# A two-helix minibinder against phosphoglycerate mutase

Target, a phosphoglycerate mutase from Pseudomonadota: MTAPPGLVVPLYMLRHGETTWNTERRMQGTKNSDLTERGRAQALAMGRALKVELAREPGPTIFLRSPLGRVSETSEIIGRELGLDSGQWRDDPRLAELSYGEWEGFSWREIEVTHPTALADWRADPHGYCPPGGETHLELRRRSAAVLAEVVASRTRTVVVGHGVSGAVVRGLNLGLDARAMFVLEKPQDAFFRLLAGHEERIEAVFD

Starting binder, 66 residues: MTEEEAEERFEDLLEVFEELMKLAAQNPGSSPEFEDLVERFMMKFVDGVITKEEVQEFKDFIKSQQ

The site on the target combined nonpolar side chains, including W108, W122, F183 and V184, with the arginines R15, R25, R123 and R180. In the starting model, helix 1 of the binder lay against target F183, V184 and R123, while helix 2 ran past target R25 and W108 towards R15. All structures here were predicted, and every statement about binding was computed from them rather than measured.

Each mutant was built on, and compared with, the best design up to that point, called the working design. Swaps always refer to binder residues.

## Around target R25 and W108

The first mutant was F17R+R40Y+V46F+D47E. Binder F17 had rested on target F183 and V184, R40 near the like-charged target R25, and V46 on target W108, while D47 had formed a salt bridge with target R15 and a hydrogen bond to N22. The predicted result: a far worse binder. No reliable docked arrangement emerged. Putting a charge into a nonpolar contact or enlarging V46 could have done harm, but the effects of the swaps could not be separated.

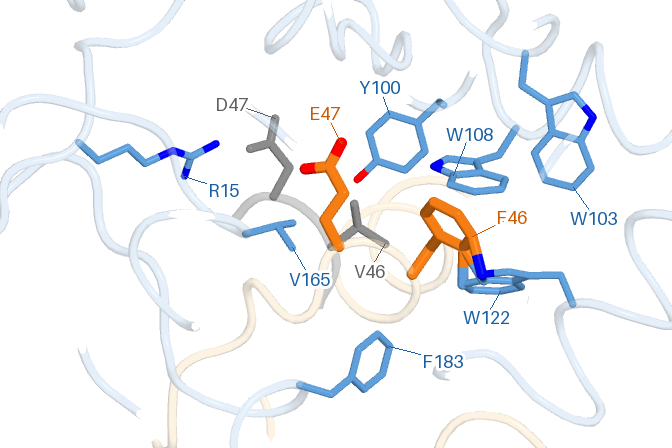
V46F and D47E near target R15, W108 and W122, with old side chains in gray, new ones in orange and target residues in blue. Each close-up shows one of several predicted models, with close polar atoms joined by dashes; a bond that most other predictions lack is treated as absent in the text.

R40E alone reversed the charge of the binder arginine beside target R25. It would seem from the model that this swap left affinity for the target far lower. Again the binder could not be placed with confidence. Relieving a repulsion might have been expected to help, and no contacts were available to explain the loss.

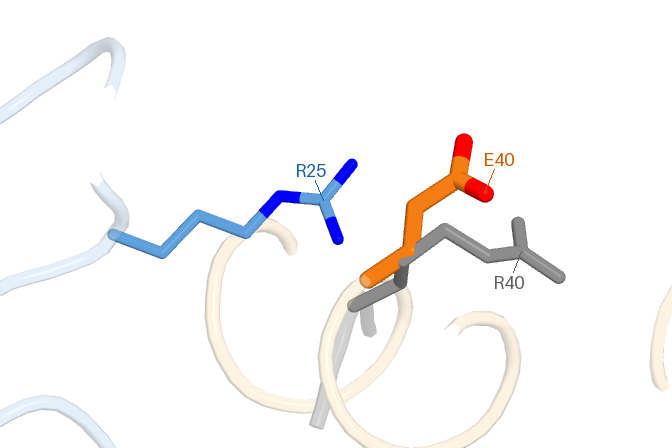
R40E beside target R25.

V46M lengthened the small, branched side chain that had touched target W108. According to the prediction, it made the binder worse at holding the target. The modelled placement was unreliable here too. With the earlier mutant containing V46F, this hinted at limited room around binder position 46, though neither model could establish that. The starting binder remained the working design.

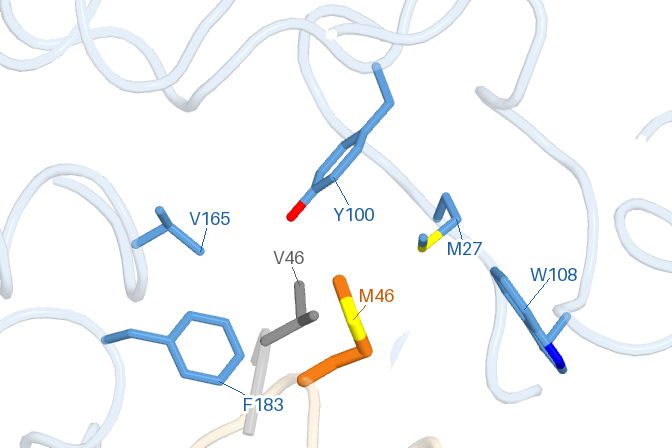
V46M among target M27, Y100, W108, V165 and F183.

## The V184 patch and the flanking arginines

A6L+F10Y+E18D+M43Y altered both helices. Binder A6 had made no lasting contact, F10 had leaned on target V184 and L185, E18 had paired with target R180, and M43 had lain against target R25, R26 and W108. The computed outcome: a far better binder, which became the working design.

Binder L6 now covered target L177, A181, V184 and L185. Y10 sat against target R180, F183 and V184 and hydrogen-bonded to H127. D18 formed a salt bridge with target R123, and Y43 touched target R25 and hydrogen-bonded to N22. Elsewhere, binder E3 reached target L177 and the backbone of D178, and binder E7 paired with target R180. The leucine plausibly buried more nonpolar surface, and the tyrosines offered hydroxyl groups that the old residues lacked, but this mutant alone could not divide the credit.

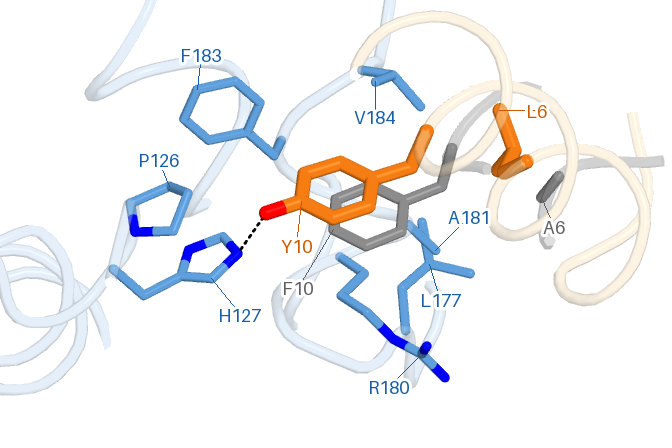
F10Y and A6L near target H127, L177, A181 and V184, with the old binder laid onto the new pose.

R40E was then tried in this new background, where binder R40 pressed against target R25 despite their shared charge. Predicted affinity, it would seem, stayed about where it was, and the swap was not kept. E40 formed a salt bridge with target R25, but binder E39 lost its own, so one pairing may simply have replaced another. The same swap had been very costly in the starting binder, so its effect evidently depended on the rest of the design.

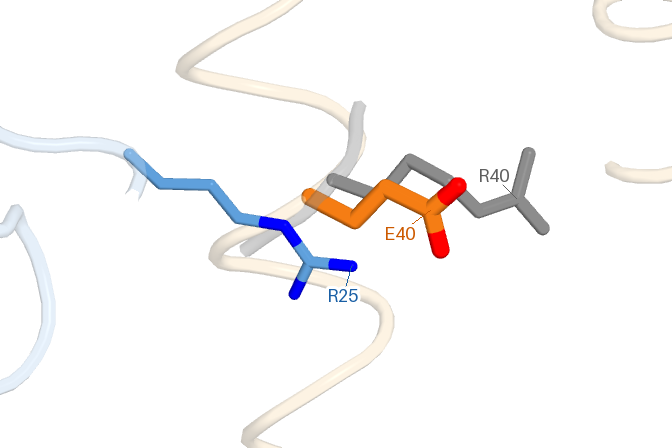
R40E and target R25 in the A6L+F10Y+E18D+M43Y background.

L6E put an acid in place of the binder leucine covering target L177, A181, V184 and L185. According to the prediction, it made the binder far worse at holding the target. E6 still touched target A181 and V184 but no longer L177 or L185. A carboxylate is costly to remove from water, and this nonpolar patch probably offered nothing in return.

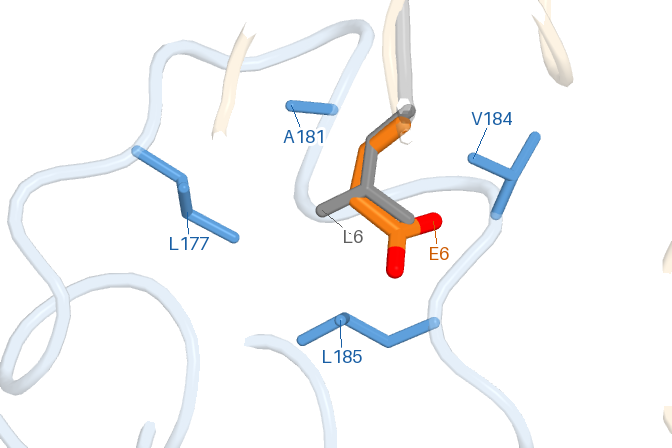
L6E at target L177, A181, V184 and L185.

R40W replaced the binder arginine lying against target R25 with a large aromatic residue. The modelled result: a worse binder. W40 still lay against target R25, and nothing else changed appreciably. Tryptophan can stack favorably on arginine, so the contacts did not account for the decline.

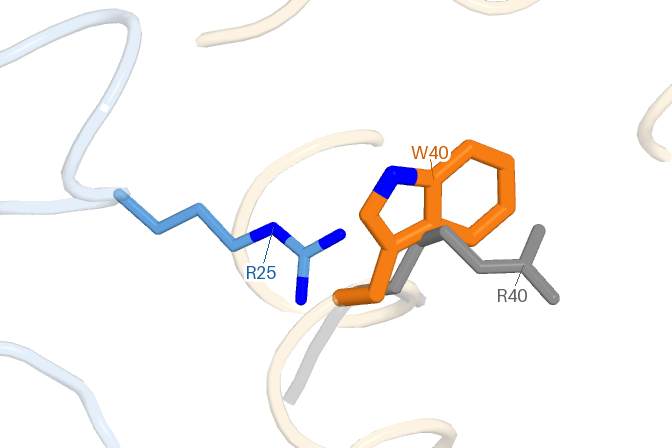
R40W against target R25.

E11Y removed a binder glutamate that had formed a salt bridge with target R180. The calculation would seem to leave affinity about where it was, and the working design stood. Y11 lay against target R180 and hydrogen-bonded to it, while binder E39 lost its salt bridge to target R25. The ring and hydroxyl may have compensated for the missing charge pair at R180.

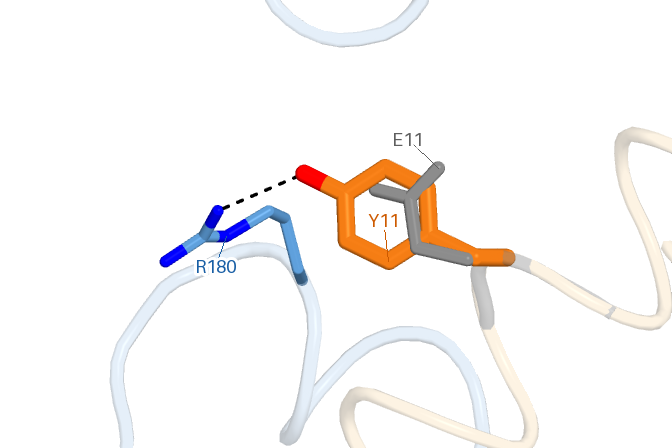
E11Y beside target R180.

E3D+R9K+R40P+F45Y again involved both helices. Binder E3 had touched target L177 and hydrogen-bonded to the backbone of D178, R9 had rested on target V184, R40 on target R25, and F45 on target W122 and F183. According to the prediction, these swaps made the binder worse at holding the target.

The binder shifted position. D3 only grazed target H199, K9 found no steady partner, P40 scarcely reached target R25, and Y45 met target F183, V184 and the K187 backbone. The unchanged binder L6 came away from target A181, V184 and L185. That loss may have mattered, as may a proline within a helix, but no single swap could be blamed.

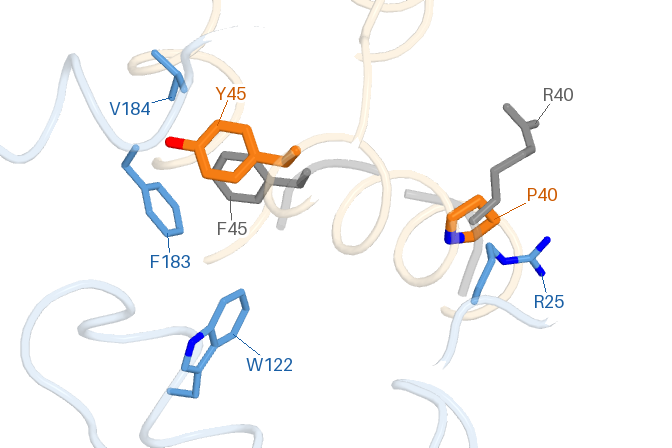
F45Y and R40P with target R25, W122, F183 and V184.

## Helix 1 between target L177 and R123

L6F exchanged the binder leucine on target L177, A181, V184 and L185 for a larger hydrophobic residue. The predicted outcome: a worse binder. The binder moved, leaving F6 off the patch and just brushing target E200, and binder E3 lost its hold on target L177 and D178. Nonpolar character was apparently not enough, and the rigid ring probably fitted less well than leucine.

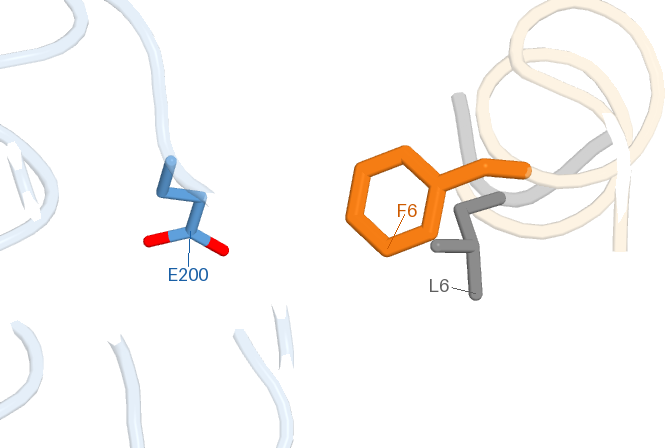
L6F with target E200, the old binder laid onto the new pose.

Y10W enlarged the binder tyrosine that had hydrogen-bonded to target H127 and nestled against R180, F183 and V184. It would seem that this left the computed affinity lower. W10 kept those neighbors and added target P126, but the hydrogen bond was gone, and binder M42 lost contact with target W122. The tyrosine hydroxyl was probably worth more than extra ring surface.

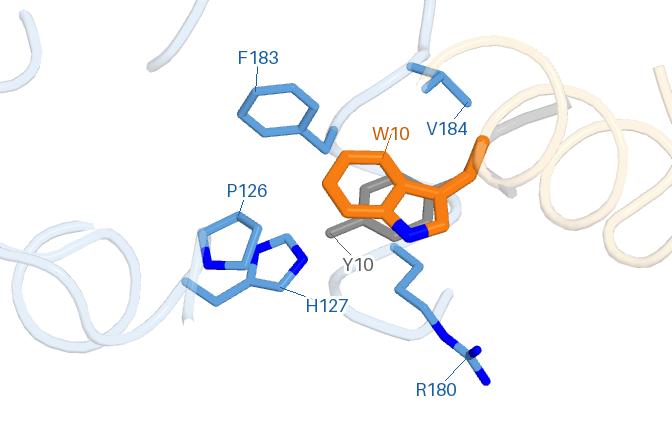
Y10W among target P126, H127, R180, F183 and V184.

L6K introduced a positive charge where the binder leucine had covered target L177, A181, V184 and L185. According to the prediction, the binder became far worse at holding the target. K6 made no persistent contact, and binder E3 again let go of target L177 and D178. With both charges very costly and phenylalanine less so, the patch appeared to select for nonpolar character first and shape second.

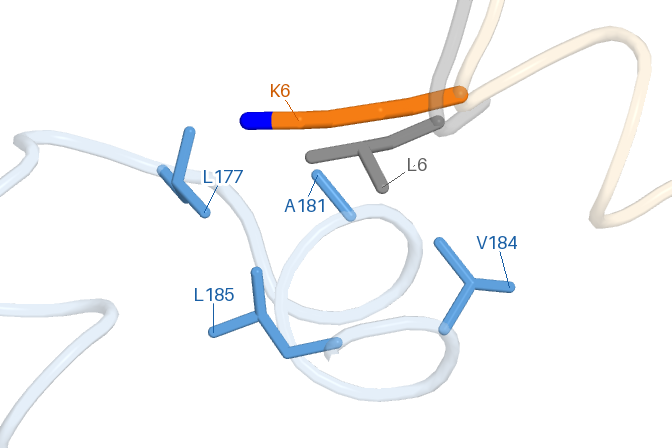
L6K at target L177, A181, V184 and L185.

L14M gave a longer, more flexible side chain to a binder position that had touched target R123. The modelled result: essentially no change in binding, so the swap was not adopted. M14 reached target W122 and P126 as well as R123, but binder D47 lost a backbone hydrogen bond with target R15, and binder V49 left target E186. These gains and losses may have cancelled.

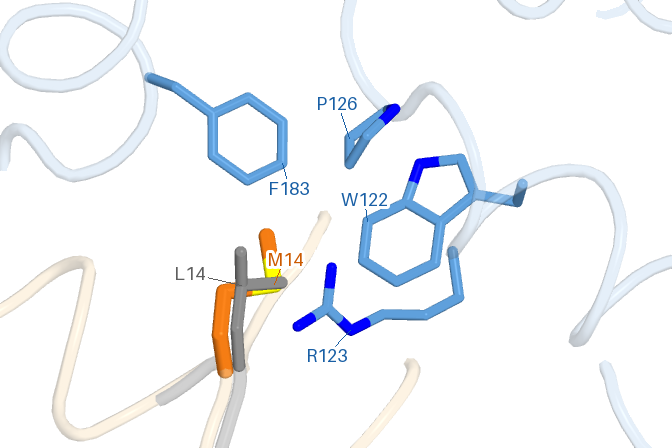
L14M near target W122, R123, P126 and F183.

## Helix 2 around target M27 and W108

D47T removed the charge from a binder aspartate that had formed a salt bridge and a backbone hydrogen bond with target R15, while sitting close to the acidic target E97. It would seem that the swap left predicted affinity higher, and this mutant became the working design.

T47 settled against target M27, as did binder V46, and binder G48 gained a backbone hydrogen bond with target K187. The improvement came despite lost salt bridges to target R15 and, from binder E7 and E39, to target R180 and R25. A small neutral residue probably avoided repulsion from target E97 and let the helix end sit more snugly. The earlier D47E had kept the charge, but could not be judged apart from its companion swaps.

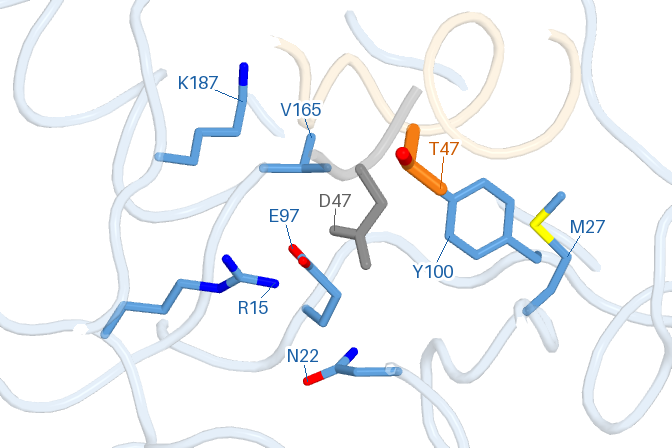
D47T near target R15, M27, E97 and K187.

M42V shortened a binder side chain resting on target W108 and L119. According to the prediction, it made the binder no better or worse at holding the target, and it was not kept. V42 touched the same residues, although the hydrogen bonds from binder E39 to target S107 and from binder Y43 to target N22 disappeared. A smaller nonpolar residue was apparently sufficient here.

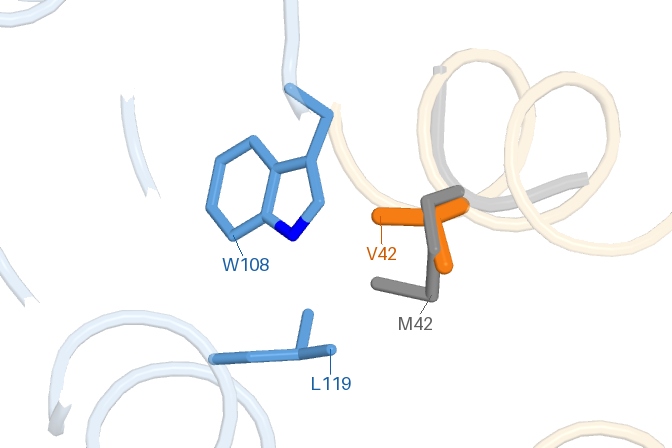
M42V against target W108 and L119.

## The assembled interface

The best design overall carried A6L+F10Y+E18D+M43Y+D47T. It was predicted to bind far better than the starting binder, and its interface was modelled with confidence.

Final binder: MTEEELEERYEDLLEVFDELMKLAAQNPGSSPEFEDLVERFMYKFVTGVITKEEVQEFKDFIKSQQ

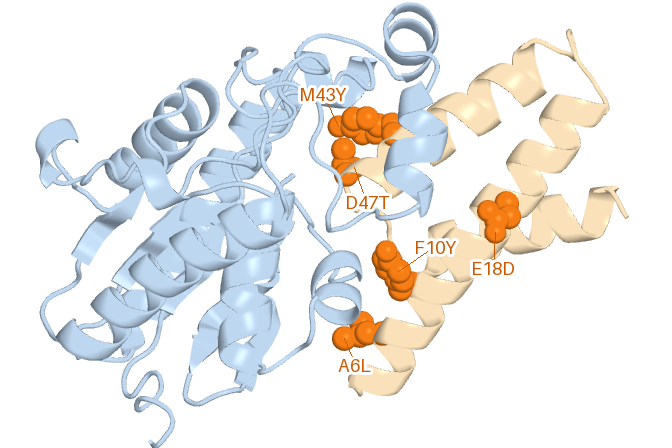
The whole final complex, with the target in pale blue, the binder in pale orange and side chains that differ from the start as orange spheres.

## What the target asked of a binder

On helix 1, the predictions favored leucine at binder position 6, over target L177, A181 and V184, and tyrosine at position 10, hydrogen-bonded to target H127. On helix 2, they favored neutral threonine at position 47 beside target M27, and retained the compact V46 among target M27, W103, W108 and W122. Binder D18, paired with target R123, and Y43, hydrogen-bonded to target N22, belonged to the best design but were never tested singly.

Binder positions 11, 14 and 42 were more permissive, accepting tyrosine, methionine and valine respectively without predicted gain. Position 40 tolerated glutamate only in the improved background, and salt bridges in general were an unreliable guide. The predictions argued against either charge or phenylalanine at position 6, tryptophan at 10 or 40, an acid at 47 near target E97 and, less certainly, larger side chains at 46.